Designing a minibinder for archaeal Rrp4

Target, the archaeal exosome complex component Rrp4: MRRLVIPGELITERSVKLGGGVIAEDGGVHASTLGLLDEREGYVRVIPLSGRYNPKEGDFVIGVVSEAQNTYWVLDIRSPYRSILPGSEFHRELRGNERLRDLLPVGSAVYARIKEVTKTKGVFTTLRWRGTRVLNEGYLLDVSPSKIPRIIGKKDSMINVLRKEGGCKIIAGHNGVVWIEGSPERTAIIIEAIRYIEENSHRGGLTDHIKEMITQKRSEI

Starting binder, 65 residues: MSLKEKERKIIEKSYDWILDWFAYQRDVVESSSDSSDKEEKLKKIDKMEKAIKKVFKKRLKKADQ

Modelled complex:
């Protein structure tokens, strides 16, 4: 049975392998986040209750700017941990007189790569990686991060159906945030399709079903 | 549950989903200490929300027929 733990709570003093949501300090293993303890033989982790996404180096995430400071932005990436986009990681060199808040105002969305997750759970991101960029216009929605692989599909099979049949630009972040750019009519259909995928992720033939669903719904516009 | 009822529920859940997102976006902008363009940002959020809500309301109506 999994039990709830709070940040700072001592989990064990035994030598164990550490998963996410825990840290070794002061002679023991402590919870680093609020969540459900997952203990196995020689291994512990905490499954977070706040922020469904546990950051991992190399992931591509969609973040929303929550702060624009002098030398960095703070991103909400749907994680319990503070996430930083340094000014030096912007997709181009900054010119003199440019303020970060004017380049990416609060509320801006970015598709960023996680460059580093420190032992103290500092998360550092970058827009200097192939495929990263600022996301202008469009709608964002949250799905469970665990469902993102099904929304993308093997070799992008599902997301390409969504893009082609839905007639929208679509980007899915590993953190469970999905960006959709298209008319409100087309966007609504894509949102419905994604909701269906999330609720029916176990079914075979899902990609063909989604293709048929979108085709029918678009014909009704 | 009928196919028509299943479709209506997907539309309803999708509508609730996007409403939650817009509530979040407003909170992010309203919580900002930078007030210089806050009103403009909120107006843009309202415009986008109004547009997609109109679409979902129409789709819910059609699903009920």
């Amino acid at each position: 049975m999994r039990r709830l733990v709070i940040p700072g709570e001592l989990i064990t003093e035994r030598s164990v392998k550490l998963g996410g949501g825990v840290i070794a300090e002061d002679g023991g293993v402590h919870a680093s986040t609020l969540g459900l303890l997952d203990e196995r033989e020689g291994y512990v982790r905490v499954i977070p209750l706040s922020g469904r996404y546990n950051p991992k180096e190399g992931d591509f995430v969609i973040g929303v700017v929550s702060e624009a400071q002098n030398t960095y932005w703070v991103l909400d990436i749907r994680s319990p941990y503070r996430s930083i986009l340094p000014g030096s990681e912007f997709h181009r060199e900054l010119r003199g007189n440019e303020r970060l808040r004017d380049l990416l105002p609060v509320g801006s969305a970015v598709y960023a790569r996680i460059k580093e997750v420190t032992k103290t759970k500092g998360v550092f991101t970058t827009l200097r990686w192939r495929g990263t960029r600022v996301l202008n216009e469009g709608y964002l929605l949250d799905v469970s991060p665990s469902k993102i692989p099904r929304i993308i599909g093997k070799k992008d099979s599902m997301i390409n159906v969504l893009r082609k049949e839905g007639g929208c630009k679509i980007i899915a972040g590993h953190n469970g945030v999905v960006w959709i750019e298209g008319s409100p009519e087309r966007t609504a259909i894509i949102i419905e399709a994604i909701r269906y995928i999330e609720e029916n992720s176990h079914r075979g033939g899902l990609t063909d079903h989604i293709k048929e669903m979108i085709t029918q719904k678009r014909s009704e516009i | 549950m009928s196919l028509k009822e299943k479709e209506r529920k997907i539309i309803e859940k999708s509508y609730d989903w996007i409403l939650d997102w817009f509530a979040y976006q407003r909170d992010v902008v309203e919580s900002s200490s930078d007030s210089s363009d806050k009103e403009e940002k909120l107006k843009k959020i309202d415009k986008m929300e109004k547009a997609i809500k109109k679409v979902f309301k129409k789709r819910l109506k059609k699903a009920d027929q």

The binder's two helices lie across a site that includes a target strand, Tyr139 to Asp142, and a helical face running from Pro184 to Glu199. Hydrophobic side chains such as Leu141 and Ile191 sit among charged ones such as Glu192 and Arg195. Every structure here is computed, and every verdict on binding comes from a prediction of interface quality, with nothing measured. Mutations are always in the binder.

Problem 1. Does Phe22 to Leu give better predicted affinity than the starting design has?

Solution. Yes, far better, and the mutation is kept. Both side chains pack against target Tyr139 from the first helix. Elsewhere, binder Asp37 gains contact with target Pro105, and binder Lys44 a hydrogen bond to the backbone of target Asn136. The smaller leucine may let the helices settle better, though the contacts do not establish this.

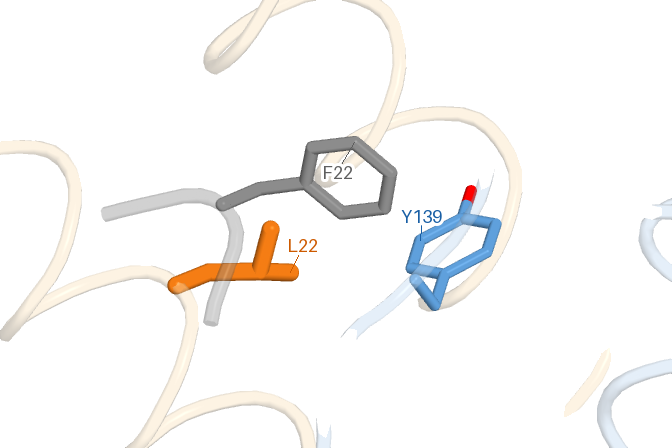
Phe22 to Leu beside target Tyr139, with the old side chain gray, the new one orange and target residues blue. Each close-up shows one of several predicted models, with close polar atoms joined by dashes; only those that persist from model to model count as bonds in the text.

Problem 2. How do Ile10 to Leu, Met48 to Lys and Phe56 to His rate together for predicted binding?

Solution. Beneficial, most likely, and all three are carried forward. Leu10 keeps target Tyr196 and trades Glu192 for Arg195. In the second helix, Lys48 retains methionine's contacts with target Tyr139 and adds a hydrogen bond to the Gly138 backbone. His56 gives up packing on target Ala188, Ile191 and Glu192. No single mutation can take the credit.

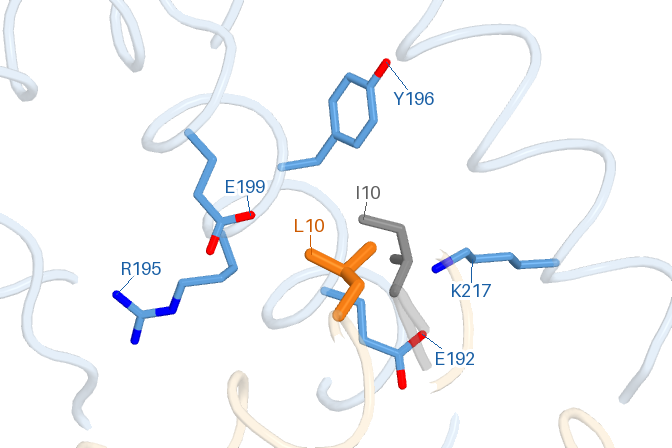
Ile10 to Leu with target Glu192, Arg195, Tyr196, Glu199 and Lys217.

Problem 3. Would the Gln65 to Ser variant be expected to bind better or worse than the best design so far?

Solution. Neither; about the same, so Gln65 stays. This is the binder's last residue, and neither side chain makes lasting contact with the target.

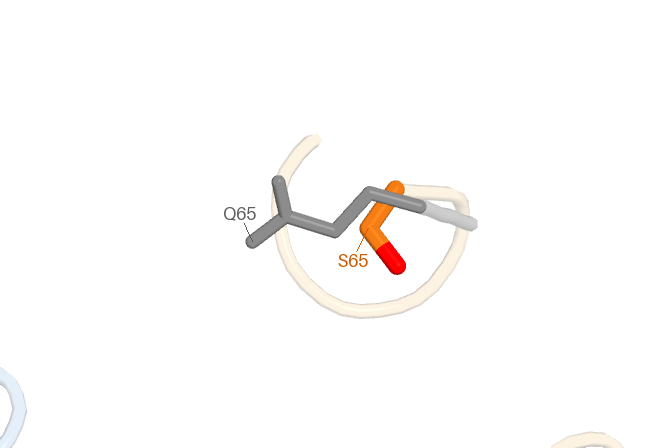
Gln65 to Ser, with no target residue near enough to draw.

Problem 4. Does Ile11 to Leu strengthen or weaken the modelled complex?

Solution. It weakens it greatly and is discarded. Both isomers pack on target Glu192, but binder Leu10 loses target Tyr196 and binder Ser14 loses target Ile191. Different branching may shift the first helix, although these changes hardly explain so large a drop.

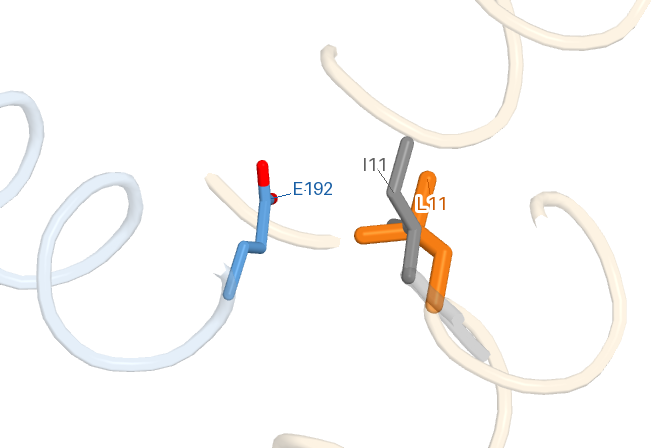
Ile11 to Leu beside target Glu192.

Problem 5. Do Ile52 to Val and Val55 to Ile improve predicted affinity over the best design so far?

Solution. No, it is far poorer, and both are dropped. Ile52 packed on target Tyr139, and Val55 on Pro184 and Glu185; the variant cannot be placed reliably. Shortening one side chain while lengthening another may spoil the second helix's fit.

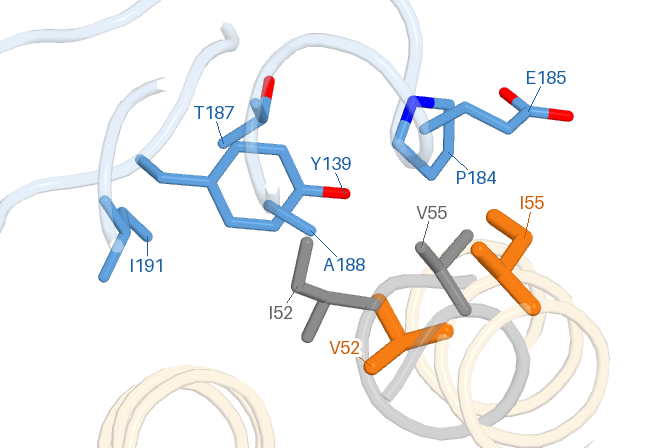
Ile52 to Val and Val55 to Ile with target Tyr139, Pro184, Glu185, Thr187, Ala188 and Ile191.

Problem 6. How would you rate Leu10 to Met with Tyr15 to Arg for predicted binding?

Solution. Neutral, most likely, and neither is kept. Met10 packs on target Glu192 and Met213 in place of Arg195 and Tyr196. Arg15 loses tyrosine's packing and its hydrogen bond to target Glu192, while binder Trp17 and His56 gain contacts that may compensate.

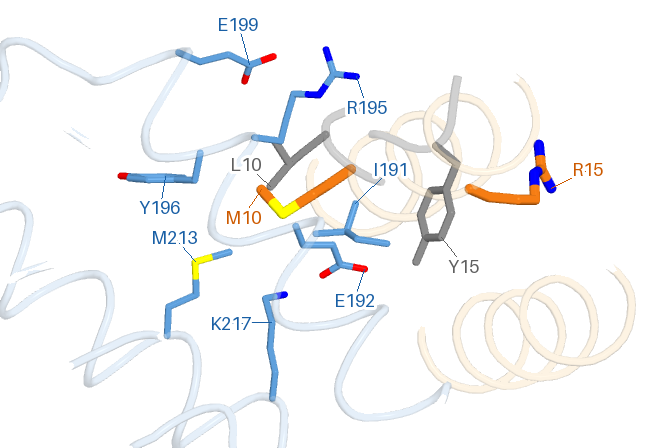
Leu10 to Met and Tyr15 to Arg with target residues including Ile191, Glu192, Arg195, Tyr196 and Met213.

Problem 7. Should a variant with Ser14 to Ile and Ile52 to Phe bind better or worse in the model?

Solution. Far worse than the best design so far, which stands. Ser14 lay against target Ile191, Glu192 and Arg195, and Ile52 against Tyr139. No dependable arrangement emerges for the variant. Both mutations add bulk within the interface, so crowding at either is plausible.

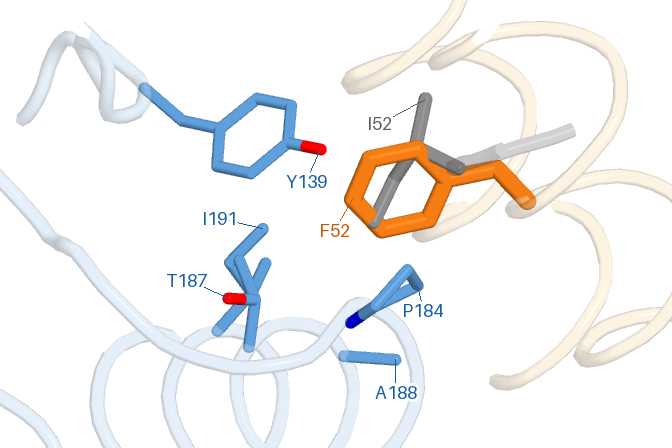
Ile52 to Phe with target Tyr139, Pro184, Thr187, Ala188 and Ile191.

Problem 8. Do Val28 to Ile and His56 to Phe strengthen or weaken the predicted complex?

Solution. They strengthen it, and both are carried forward. Ile28 keeps target Ser66 and exchanges Val106 for Val64. The restored Phe56 packs on target Ala188, Ile191 and Glu192, where histidine had no stable contact, and binder Trp17 gains target Ile191 and Ile194. Better hydrophobic coverage is a likely cause, but the two contributions cannot be separated.

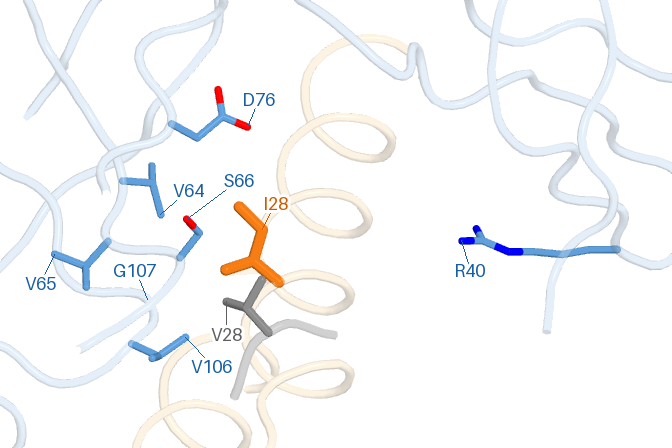
Val28 to Ile with target residues including Val64, Ser66, Asp76 and Val106.

Problem 9. Does Ser33 to Lys give better predicted affinity than the best design so far has?

Solution. No, about equal affinity, and Ser33 remains. In this loop between the binder's helices, neither residue engages the target consistently, so the new charge has no evident partner.

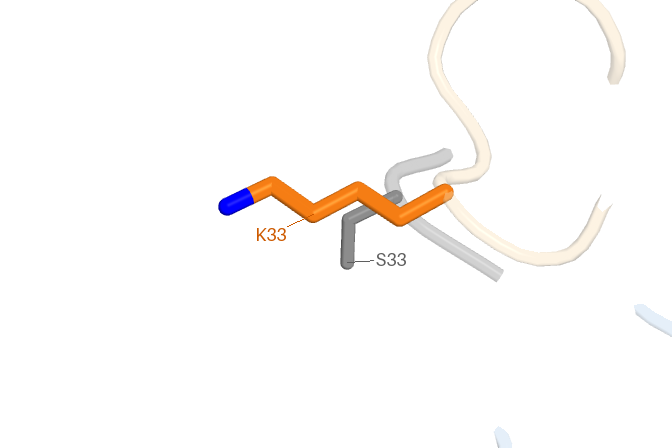
Ser33 to Lys, with no target residue within drawing range.

Problem 10. How do Lys13 to Gln, Gln25 to Phe and Lys48 to Tyr rate for predicted binding?

Solution. Very harmful, most likely, and none is kept. Lys13 formed a salt bridge with target Glu199, Gln25 grazed Leu140, and Lys48 hydrogen-bonded to Gly138 and Tyr139. The variant's position on the target is uncertain. The lost charges or the new rings could be responsible.

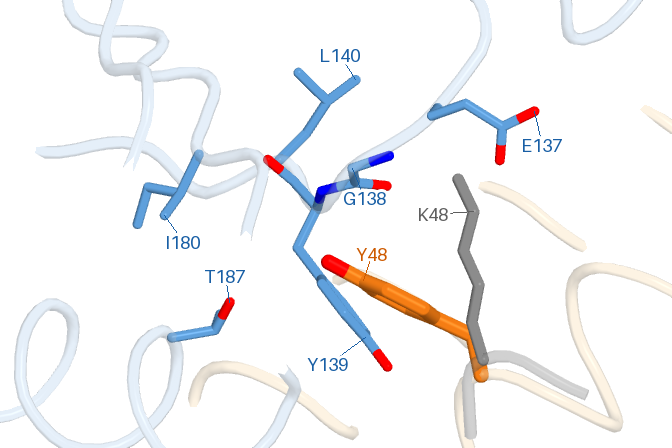
Lys48 to Tyr, overlaid on the earlier design's pose, with target residues including Glu137, Gly138, Tyr139 and Leu140.

Problem 11. Would Leu10 to Lys with Ala23 to Glu be expected to bind better or worse?

Solution. Far worse than the best design so far, so both are discarded. Leu10 packed on target Glu192, Arg195 and Tyr196, whereas lysine holds no lasting contact, and binder Lys13 loses its salt bridge to target Glu199. Position 23 only brushes the target either way. This suggests that position 10 prefers a hydrophobic side chain, though Glu23 may contribute.

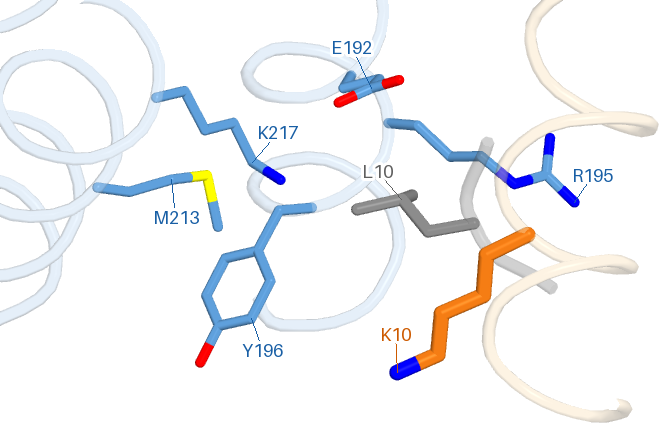
Leu10 to Lys with target Glu192, Arg195, Tyr196, Met213 and Lys217.

Problem 12. Do Leu10 to Phe, Asp16 to Pro and Ile52 to Tyr strengthen or weaken the modelled complex?

Solution. They weaken it greatly and are dropped. No convincing docked structure results. Rings replace Leu10, beside target Tyr196, and Ile52, nestled among target Tyr139, Pro184, Thr187 and Ala188. Proline removes Asp16's salt bridge with target Lys17 and also tends to break helices. Any of these could explain the decline.

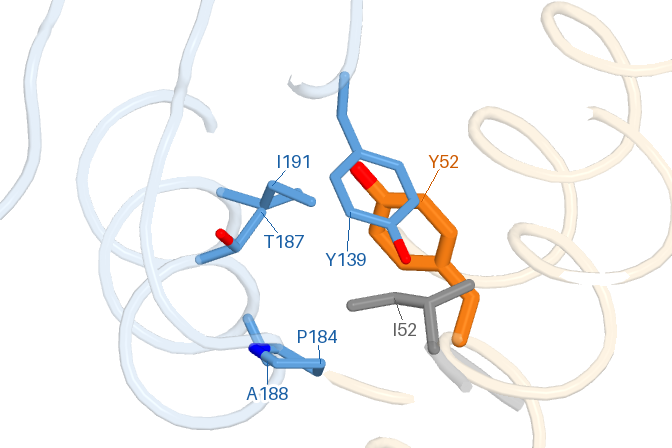
Ile52 to Tyr, overlaid on the earlier design's pose, with target Tyr139, Pro184, Thr187, Ala188 and Ile191.

Problem 13. Do Trp21 to Gln and Asp27 to Glu raise predicted affinity?

Solution. No, it is about equal, and the best design so far is unchanged. Trp21 spanned target Arg78, Leu140 to Asp142 and Val177; glutamine keeps only Leu140. Glu27 trades salt bridges with target Arg2 and Arg45 for packing on Leu34. New contacts from binder Asp20 and Tyr24 may offset this, but the tolerance is largely unexplained.

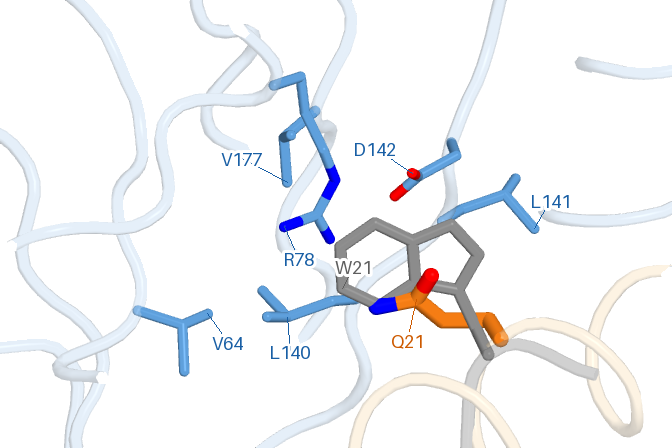
Trp21 to Gln with target Val64, Arg78, Leu140, Leu141, Asp142 and Val177.

Problem 14. How does Ile18 to Lys rate as a change to predicted binding?

Solution. Very harmful, most likely, so Ile18 stays. Isoleucine packs on target Tyr139 and Ile191, linking the site's strand and helix, and with lysine the model finds no trustworthy placement. Burying a charge between these hydrophobic side chains is probably costly.

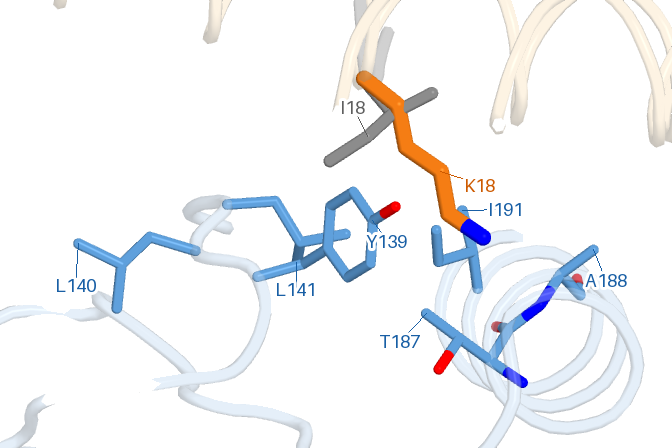
Ile18 to Lys, overlaid on the earlier design's pose, with target residues including Tyr139, Leu141 and Ile191.

Problem 15. Would a variant with Lys44 to Arg and Phe56 to Leu bind better or worse in the model?

Solution. Far worse than the best design so far, and neither is kept. Arg44 preserves the charge but loses the salt bridge to target Glu137. Leu56 loses the ring's packing on target Ala188, Ile191 and Glu192. Since an earlier design improved despite a disengaged His56, the lost ring may not be the whole explanation.

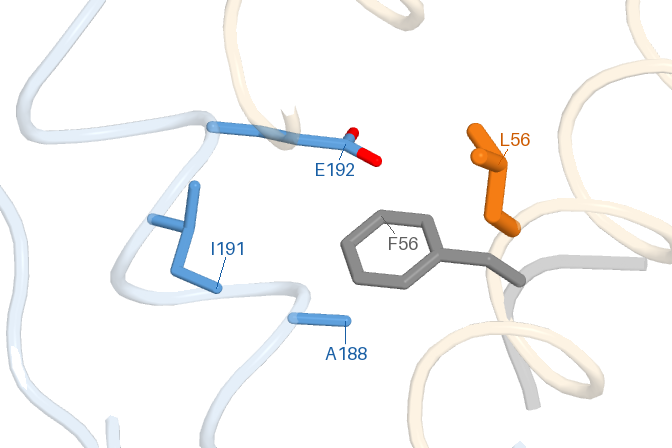
Phe56 to Leu with target Ala188, Ile191 and Glu192.

Problem 16. Do Asp27 to Arg and Ser36 to Phe strengthen or weaken the predicted complex?

Solution. They do neither and are left out. Arg27 abandons the salt bridges to target Arg2 and Arg45 and merely skims Ile6 and Pro7. Loop position 36 grazes target Asp102 before and after. As with Glu27, those salt bridges appear dispensable, perhaps because Asp27 also sits near the like charge of target Asp38.

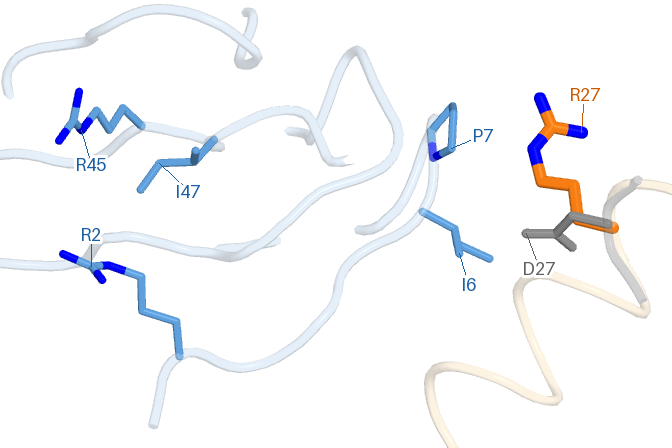
Asp27 to Arg with target Arg2, Ile6, Pro7, Arg45 and Ile47.

Problem 17. Does Trp17 to Ala give better predicted affinity than the best design so far has?

Solution. No, about equal affinity, and Trp17 is retained. Tryptophan covers target Leu141 to Val143, Ile191, Ile194 and Arg195 and hydrogen-bonds to the Asp142 backbone. Alanine scarcely reaches Leu141 and Arg195. The contacts do not explain why removing so much costs so little.

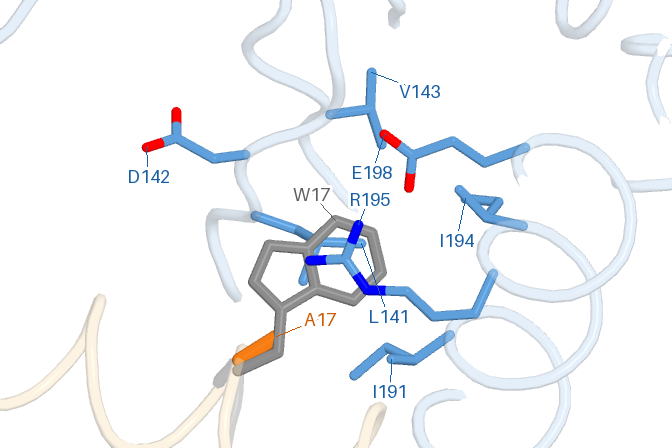
Trp17 to Ala with target Leu141, Asp142, Val143, Ile191, Ile194, Arg195 and Glu198.

Problem 18. How do Lys13 to Ser and Trp21 to Leu rate for predicted binding?

Solution. Neutral, most likely, and neither is adopted. Ser13 loses the salt bridge to target Glu199 but also removes a like charge beside Arg195, effects that may cancel. Leu21 still packs on target Leu141 and Asp142, without the hydrogen bond. As with Gln21, the large ring appears optional.

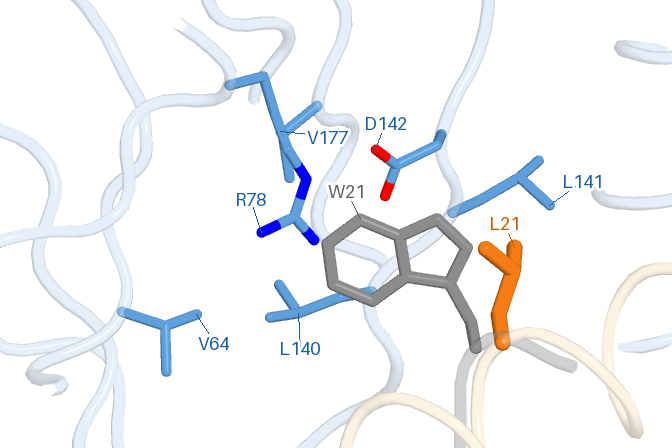
Trp21 to Leu with target Val64, Arg78, Leu140, Leu141, Asp142 and Val177.

The best design overall is design 8, which carries Ile10 to Leu, Phe22 to Leu, Val28 to Ile and Met48 to Lys, with Phe56 restored. Its interface is modelled with confidence, and it is predicted to bind far better than the starting design.

Final binder: MSLKEKERKLIEKSYDWILDWLAYQRDIVESSSDSSDKEEKLKKIDKKEKAIKKVFKKRLKKADQ

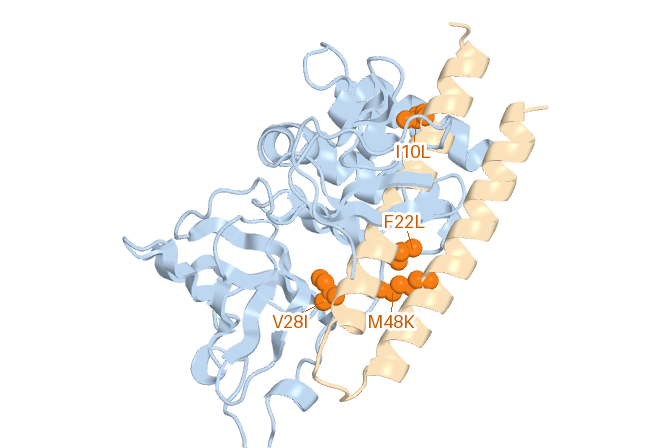
The whole final complex, with the target pale blue, the binder pale orange and side chains that differ from the start as orange spheres.

What does this target want? The predictions favor closely fitted aliphatic side chains around target Tyr139 and the neighboring helix. Single mutations support Leu over Phe at binder position 22, Ile over Lys at 18, and Ile over Leu at 11. Evidence from combined mutations points to Leu or Met at 10, Ile at 28 and 52, Phe at 56, and lysines at 44 and 48 facing target Glu137 and Gly138. Trp17 and Trp21 cover much of the site, yet each can shrink with little predicted change, and positions 13, 27, 33, 36 and 65 also look tolerant. The predictions argue against charge at 18 and probably at 10, against helix-breaking proline at 16, and against resizing Ile52, although these last two were only ever changed alongside other residues.